Ranking nanobody variants against ribosomal protein uL23

The target is large ribosomal subunit protein uL23 from Gemmatimonadota.

Target sequence: MSSLYRTIVRPLITERTSAAYQDRGEYTFEVAPDATKLNIKEAVERLFGVKVTGVWTSIARGKARRVGQSIGRRPHTKKAIVKLRDGDTIAIFEG

Starting nanobody, numbered sequentially along the chain: EVQLVESGGGLVQPGGSLRLSCAASGFSFEDGYEIGWVRRAPGKGEELVARIHPLFDVTSYADSVKGRFTISADISKNTAYLQMNSLRVEDTAVYYCARIPPAVFGGRITYDYWGQGTLVTVSS

Predicted starting complex, target first:
């Protein structure tokens, strides 16, 4: 049960991602770095009670940061764009 | 059996504050549901004033209450809260705690369980 939240780290709700879901039915999440597309599909379907028809993933580099005399770590994040079956929507993205 | 029990309503003067609580049972805040506070006043329809997803800590507010109301949740107590500051007479209403399913039909959020309501009266 709580392991589904280990796959899906958080929804990404920004002005840009809001346009994507409104226009194309595409929902964006930060996901665990080791999550496969199958893991993500299963987690979203079980967590939100929807049917997933597509999953796309990407790795985004974190911002470089200078902290004193050192260069900060560049944490990588993994993002997923999830397409749902027509008619399915996820409440957390609805305003 | 799912239950939502509100408390914390009462009479308060304009400019005052109240904190509402919604104790949930029959499900866990870890189950992926959101919690909303919905108010109803005579002659006015329902208004969703605030909502929270407890696991992701994602919140949103109606424009009418932004900056004055704060929703929060304590997962360990399975309880949601609405802190209401700078109260106005127009905030007078019965406030309901409601559960919002994670999937919605047709792009509109729905409410599958409701509390009994708690009355908030803002009056001089």
């Amino acid at each position: 049960m709580s392991s589904l939240y280990r796959t899906i780290v958080r929804p990404l709700i920004t002005e840009r991602t809001s346009a994507a879901y409104q226009d194309r039915g595409e929902y964006t999440f930060e996901v665990a770095p080791d999550a496969t597309k199958l893991n993500i599909k299963e987690a979203v379907e079980r967590l939100f009670g929807v049917k997933v028809t597509g999953v796309w993933t990407s790795i985004a580099r974190g911002k470089a940061r200078r902290v004193g005399q050192s260069i900060g770590r560049r944490p990588h994040t993994k993002k997923a764009i999830v397409k749902l079956r027509d008619g399915d929507t996820i409440a957390i993205f609805e305003g | 059996e799912v239950q939502l029990v509100e408390s914390g309503g009462g009479l308060v003067q304009p400019g005052g504050s109240l904190r509402l609580s919604c104790a949930a049972s029959g499900f866990s805040f870890e189950d992926g549901y959101e919690i909303g506070w919905v108010r109803r006043a005579p002659g006015k329809g329902e208004e969703l004033v605030a909502r929270i997803h407890p696991l992701f800590d994602v919140t949103s507010y109606a424009d009418s209450v932004k900056g004055r109301f704060t929703i929060s949740a304590d997962i360990s107590k399975n309880t949601a809260y609405l802190q209401m500051n700078s109260l106005r007479v127009e905030d007078t209403a019965v406030y309901y705690c409601a559960r919002i399913p994670p999937a919605v039909f047709g792009g509109r959020i729905t409410y599958d369980y409701w509390g009994q309501g708690t009355l908030v009266t803002v009056s001089s």

All structures and binding effects described here are computed predictions, not measurements.

1. Is F56I, in CDR2, likely to make the binder stickier toward the target? Result: No, it is predicted to be less sticky, so the starting design remains our reference, the best so far. The binder's F56 rests against target residues Y5, V9, R10, P11, L47, F48 and I92. With isoleucine, the complex cannot be placed reliably. Both side chains are hydrophobic, so this largely nonpolar patch probably favors the reach and flat face of a ring.

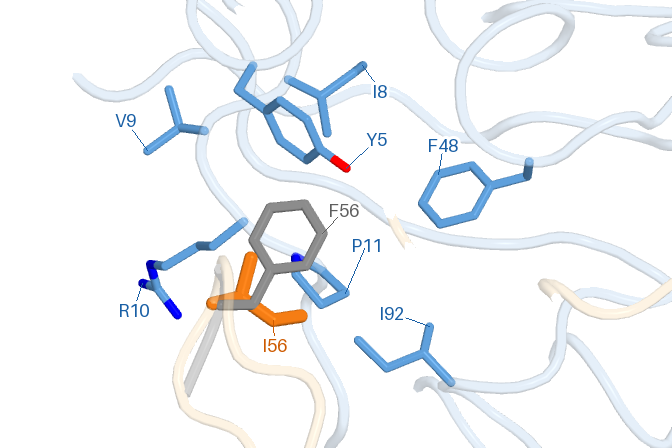
F56I is overlaid on the reference pose near target Y5, P11, F48 and I92, with the old side chain gray, the new one orange and target residues blue. The close-ups each come from a single predicted structure, whose polar contacts are dashed; the text counts only contacts that most of the models share.

2. Is binding diminished in the CDR3 variant G106R? Result: No, predicted binding is about the same, and the reference stays. Glycine only grazes target G87, whereas arginine forms a backbone-to-backbone hydrogen bond with it. Elsewhere, binder E30 and G107 gain backbone hydrogen bonds to target Y5 and T89, respectively, and binder I109 meets target E94. The added contacts bring no clear advantage.

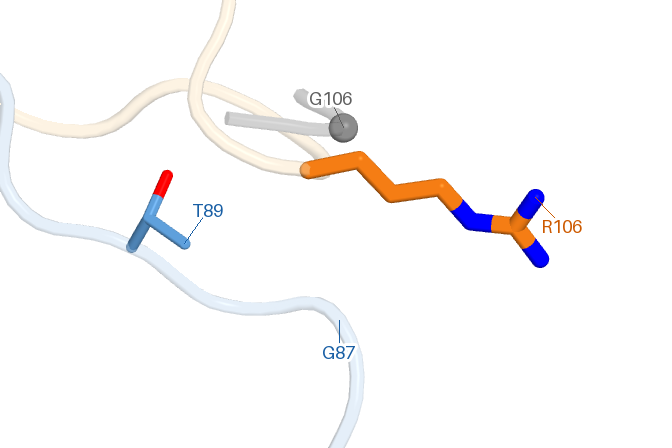
G106R is shown beside target G87 and T89.

3. Should we worry about what F56T does to binding? Result: Yes, binding is predicted to worsen, and F56 stays. The ring's broad contact around target Y5, P11 and F48 gives way to a complex with no dependable pose. Threonine is small and polar, but hydrophobic isoleucine also falls short, so the likelier common cause is the loss of phenylalanine's size and shape.

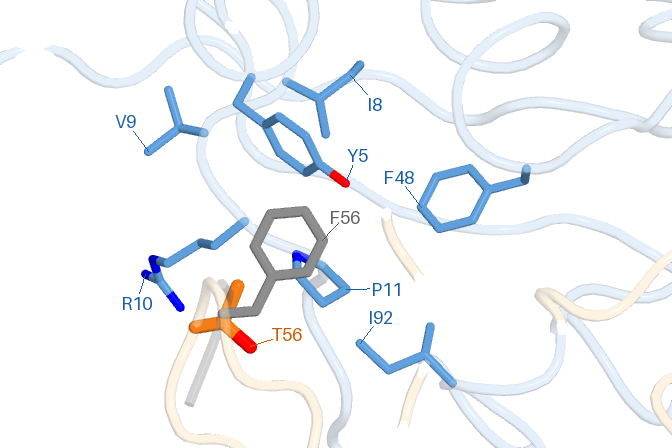
F56T is overlaid on the reference pose among target Y5, V9, P11, F48 and I92.

4. Is V104A, in CDR3, likely to tighten the binder's hold? Result: Yes, a tighter hold is predicted, and this variant becomes the reference. Like valine, alanine hydrogen-bonds through its backbone to target T89 and lies against target T89 and A91. Binder F56 loses its contact with target L47. These contacts do not explain the gain, though a smaller side chain may fit more comfortably where the two backbones meet.

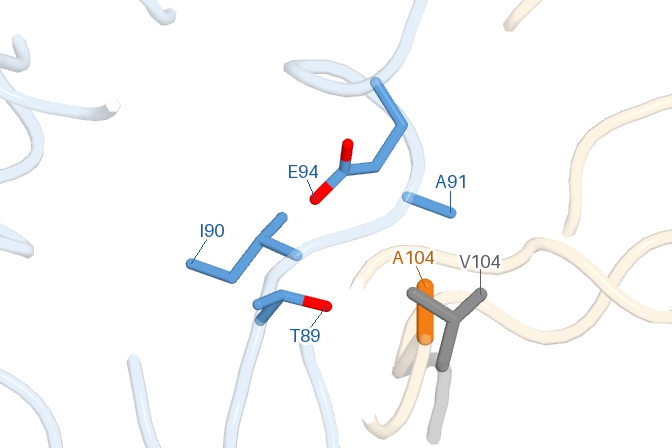
V104A appears with target T89, I90, A91 and E94.

5. Does binding weaken with the CDR3 pair G107L/I109P? Result: Yes, it is predicted to weaken greatly, and neither swap is kept. In the reference, binder G107 makes a backbone hydrogen bond to target T89, and binder I109 leans on target A91. The variant has no trustworthy pose. Removing a flexible glycine or adding a rigid proline could each distort the loop, and this step cannot separate their effects.

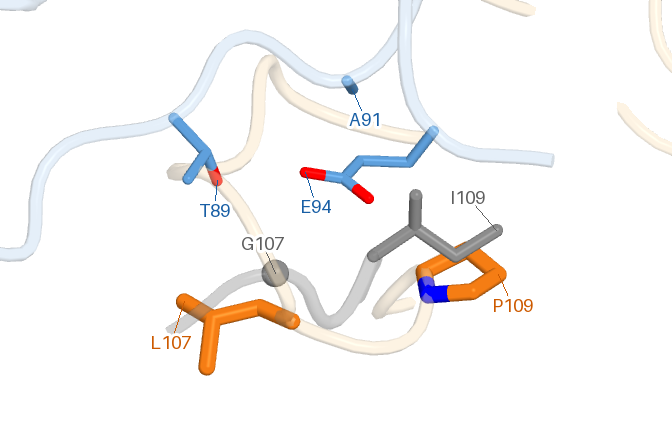
G107L/I109P is superimposed on the reference pose beside target T89, A91 and E94.

6. Is A103R, in CDR3, cause for concern? Result: Yes, on this reference binding is predicted to be far worse, and the swap is set aside. Binder A103 shares a backbone hydrogen bond with target F48. Arginine could in principle make the same bond, but the modelled arrangement is too uncertain to tell us why it fares poorly here.

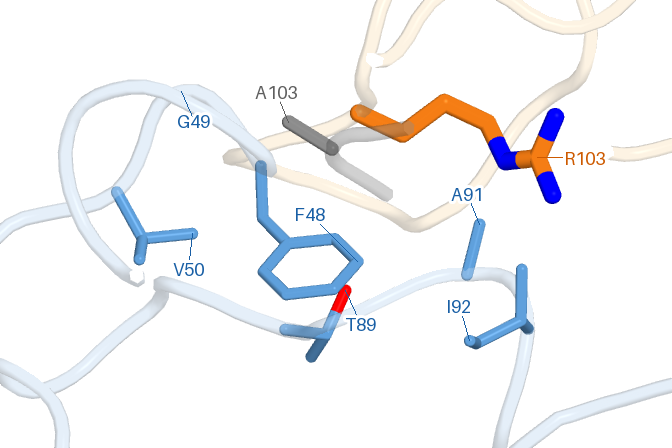
A103R is drawn with target F48, G49, V50, T89, A91 and I92.

7. Is L55W, in CDR2, likely to make the binder stickier? Result: Yes, it is predicted to be much stickier, and L55W joins V104A in the reference. Leucine has no consistent target contact in the preceding design, whereas tryptophan settles against Y5 on a target helix. The large indole ring plausibly spans a gap that leucine cannot reliably fill, offering the tyrosine a broad aromatic surface.

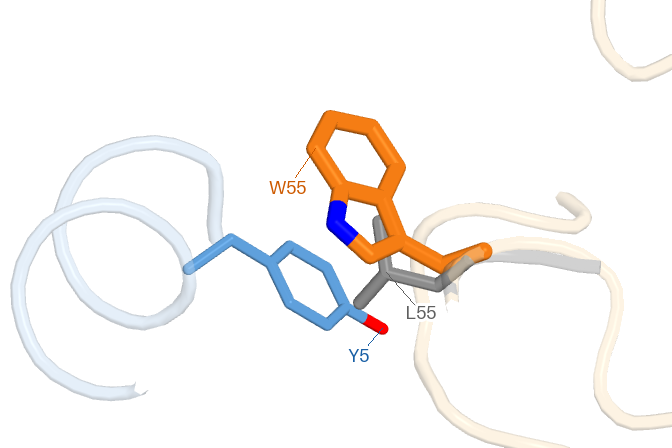
L55W is shown next to target Y5.

8. Is binding diminished in the A103R/G106R variant? Result: No, predicted binding is enhanced, and both swaps enter the reference. Binder R103 keeps alanine's backbone bond to target F48, adds contact with target G49 and V50, and forms a salt bridge with target D88. Binder R106 retains the backbone bond that glycine by now makes to target G87, and also rests against that residue.

Pairing a positive side chain with an aspartate is an attractive explanation, but neither swap can take the credit alone. On earlier references, G106R is neutral and A103R is far worse. Arginine at 103 therefore seems to depend on its surroundings, perhaps on binder W55, R106 or both.

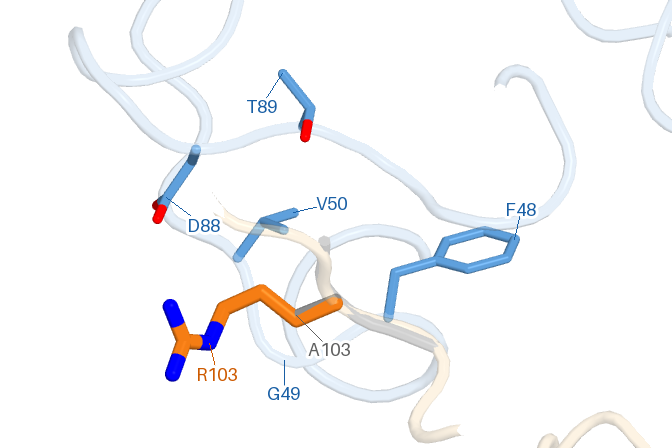
The A103R swap appears among target F48, G49, V50, D88 and T89.

9. Should we be uneasy about A104V? Result: Yes, binding is predicted to worsen, so A104 stays. Valine preserves the backbone bonds to target T89 and the packing against target T89 and A91, while binder R103 gains packing against target D88. Again the contacts do not account for the ranking, but alanine now beats valine in two different backgrounds.

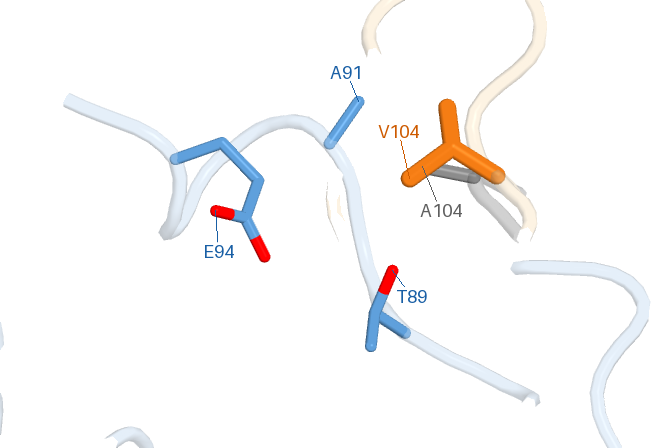
A104V is shown with target T89, A91 and E94.

10. Is E34D/F56L, spanning CDR1 and CDR2, likely to strengthen the grip? Result: No, the predicted grip is far weaker, and the reference stands. Binder E34 hydrogen-bonds to the backbone of target I92, which the shorter aspartate scarcely reaches. Leucine at 56 keeps target Y5, P11 and F48 but gives up V9, R10 and I92. Binder V58 also trades target I92 for P11, and binder H53 picks up target Y5. The retreat from target I92 may be the cost, though we cannot divide it between the swaps.

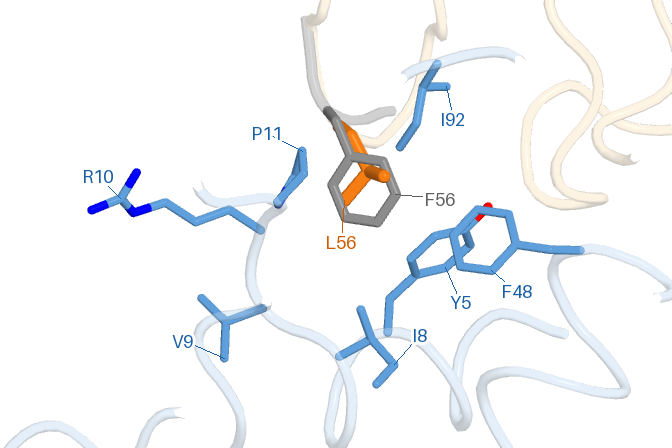
The F56L swap is drawn among target Y5, V9, R10, P11, F48 and I92.

11. Does R103K reduce binding? Result: No, computed binding is about level, and the reference keeps arginine. Lysine retains the backbone bond to target F48, the contact with target V50 and the salt bridge to target D88. It loses target G49 and comes near the like charge of target R85. In this background, either long, positive side chain appears to serve.

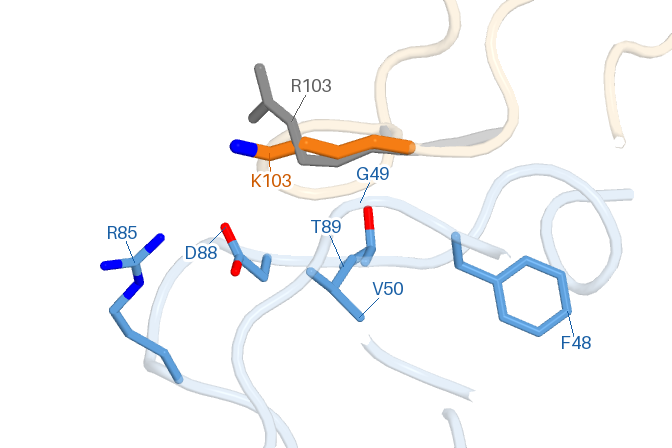
R103K appears with target F48, G49, V50, R85 and D88.

12. Should D31I/W55L, in CDR1 and CDR2, worry us? Result: Yes, binding is predicted to fall sharply, and neither swap is carried forward. Binder D31 only brushes target M1 and Y5, and isoleucine only brushes target L47. Leucine at 55 exchanges tryptophan's packing on target Y5 for a glancing contact with L47. Binder F56 also loses target Y5 while gaining target I8. Uncovering that tyrosine is a plausible cause, but two positions have changed.

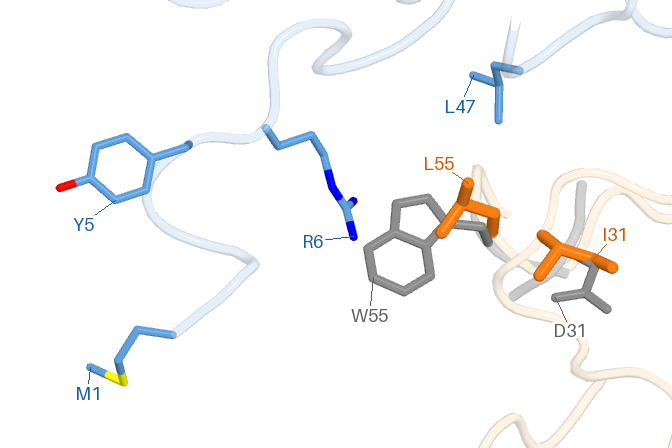
D31I/W55L is shown near target M1, Y5, R6 and L47.

13. Is W55L alone likely to make the binder stickier? Result: No, it is predicted to be less sticky, and W55 stays. Leucine again just skims target L47, and binder F56 again exchanges target Y5 for I8. Tryptophan thus seems both to engage the tyrosine and to help its neighbor do so. The drop is smaller than in step 12, suggesting that D31I adds a cost there that its faint contacts do not explain.

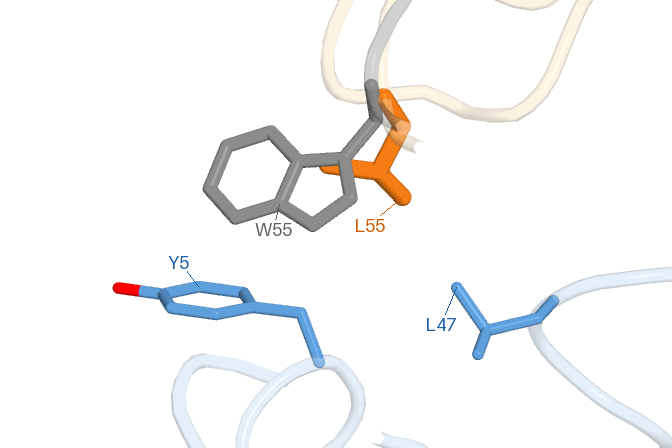
W55L is drawn beside target Y5 and L47.

14. Is binding diminished by I109F, in CDR3? Result: No, it is predicted to hold about steady, and the reference is unchanged. Both side chains lie against target A91 and E94, and binder F105 gains a backbone hydrogen bond to target T89. This spot appears to accept either hydrophobic residue without rewarding the larger one.

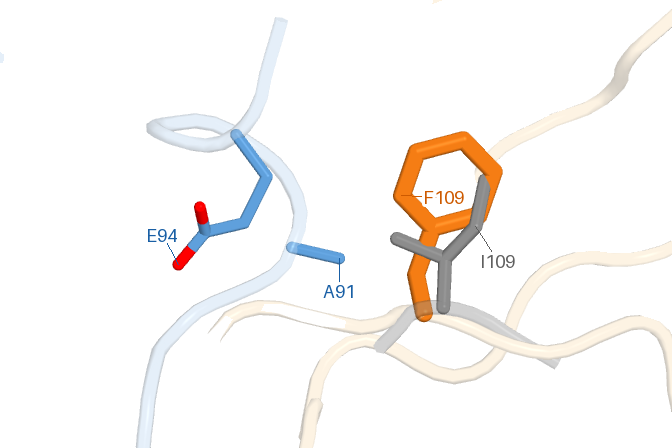
I109F appears beside target A91 and E94.

15. Need we worry about G107H? Result: No, it seems to leave predicted binding alone, and the reference keeps glycine. Histidine preserves the backbone bond to target T89, adds packing against target Y21, T89 and E94, and hydrogen-bonds to that glutamate. There is apparently room for a side chain here. The cost of removing water from polar groups may offset the new contacts.

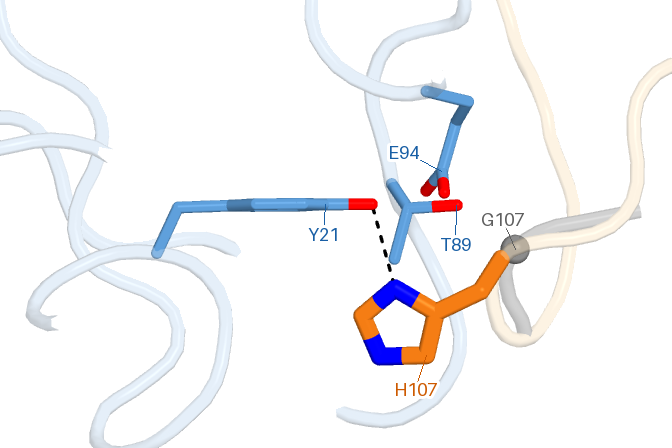
G107H is shown with target Y21, T89 and E94.

16. Is R106H likely to give a firmer hold? Result: No, the predicted hold is much the same, so R106 remains. Histidine reproduces both the backbone bond and the packing with target G87. Since glycine and arginine also tie in step 2, side-chain identity probably matters little in these comparisons.

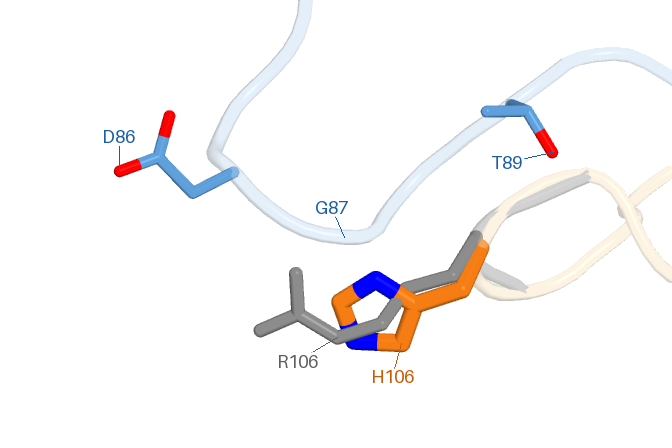
R106H is drawn near target D86, G87 and T89.

17. Is binding diminished in the CDR3 variant R103G/F105R? Result: Yes, predicted binding is greatly diminished, and the reference stands. Glycine keeps the backbone bond to target F48 but loses the contacts with target G49, V50 and D88. At binder position 105, phenylalanine's packing on target G87 gives way to an arginine that pairs with target D88 but sits near the positive target R85. Binder A104 also loses its packing on target A91. Moving the salt bridge apparently cannot make up for these changes, although neither swap is isolated.

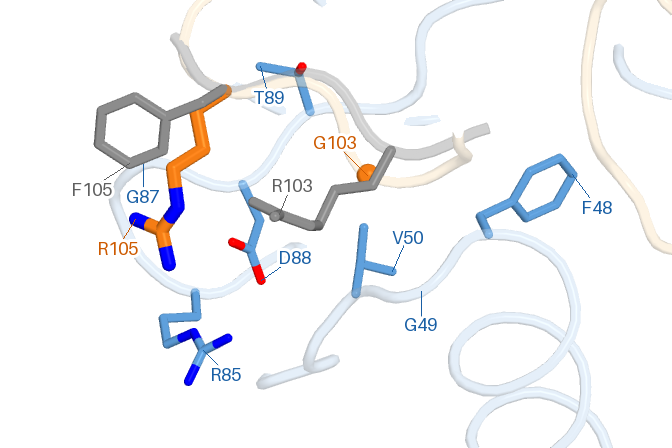
R103G/F105R appears among target F48, G49, V50, R85, G87 and D88.

The best design overall carries L55W/A103R/V104A/G106R and is predicted to bind far better than the start, with a confidently modelled interface.

Final sequence: EVQLVESGGGLVQPGGSLRLSCAASGFSFEDGYEIGWVRRAPGKGEELVARIHPWFDVTSYADSVKGRFTISADISKNTAYLQMNSLRVEDTAVYYCARIPPRAFRGRITYDYWGQGTLVTVSS

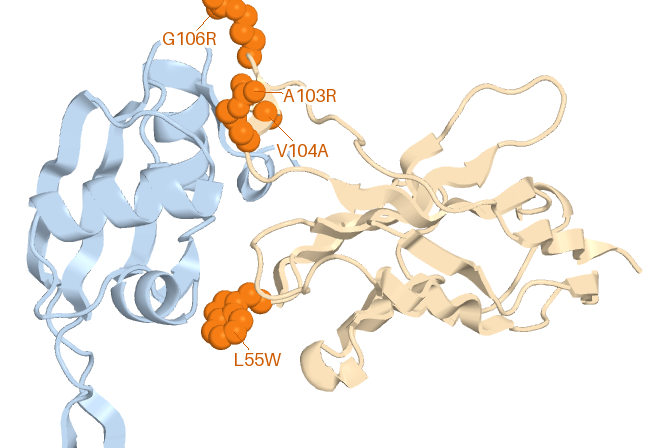
The whole final complex is shown with the target pale blue, the binder pale orange and the side chains that differ from the start as orange spheres.

What, then, does this target want from a binder? In CDR2, the predictions favor two aromatic residues: W55 against target Y5, and F56 across target Y5, V9, R10, P11, F48 and I92. Nearby, the favored design surrounds target I92 with packing from binder H53 and V58 and a hydrogen bond from binder E34.

In CDR3, the predictions favor a loop that makes backbone hydrogen bonds with target F48, G87, T89 and A91. Binder position 104 does better with alanine than with valine. Position 103 suits arginine or lysine reaching target D88, a pairing seen with binder W55 and R106 present. The binder has more latitude at 106, 107 and 109, where R106H, G107H and I109F each change little.

The predictions argue against smaller, nonaromatic residues at binder positions 55 and 56, against A103R without its accompanying swaps, and against the pairs G107L/I109P, E34D/F56L, D31I/W55L and R103G/F105R.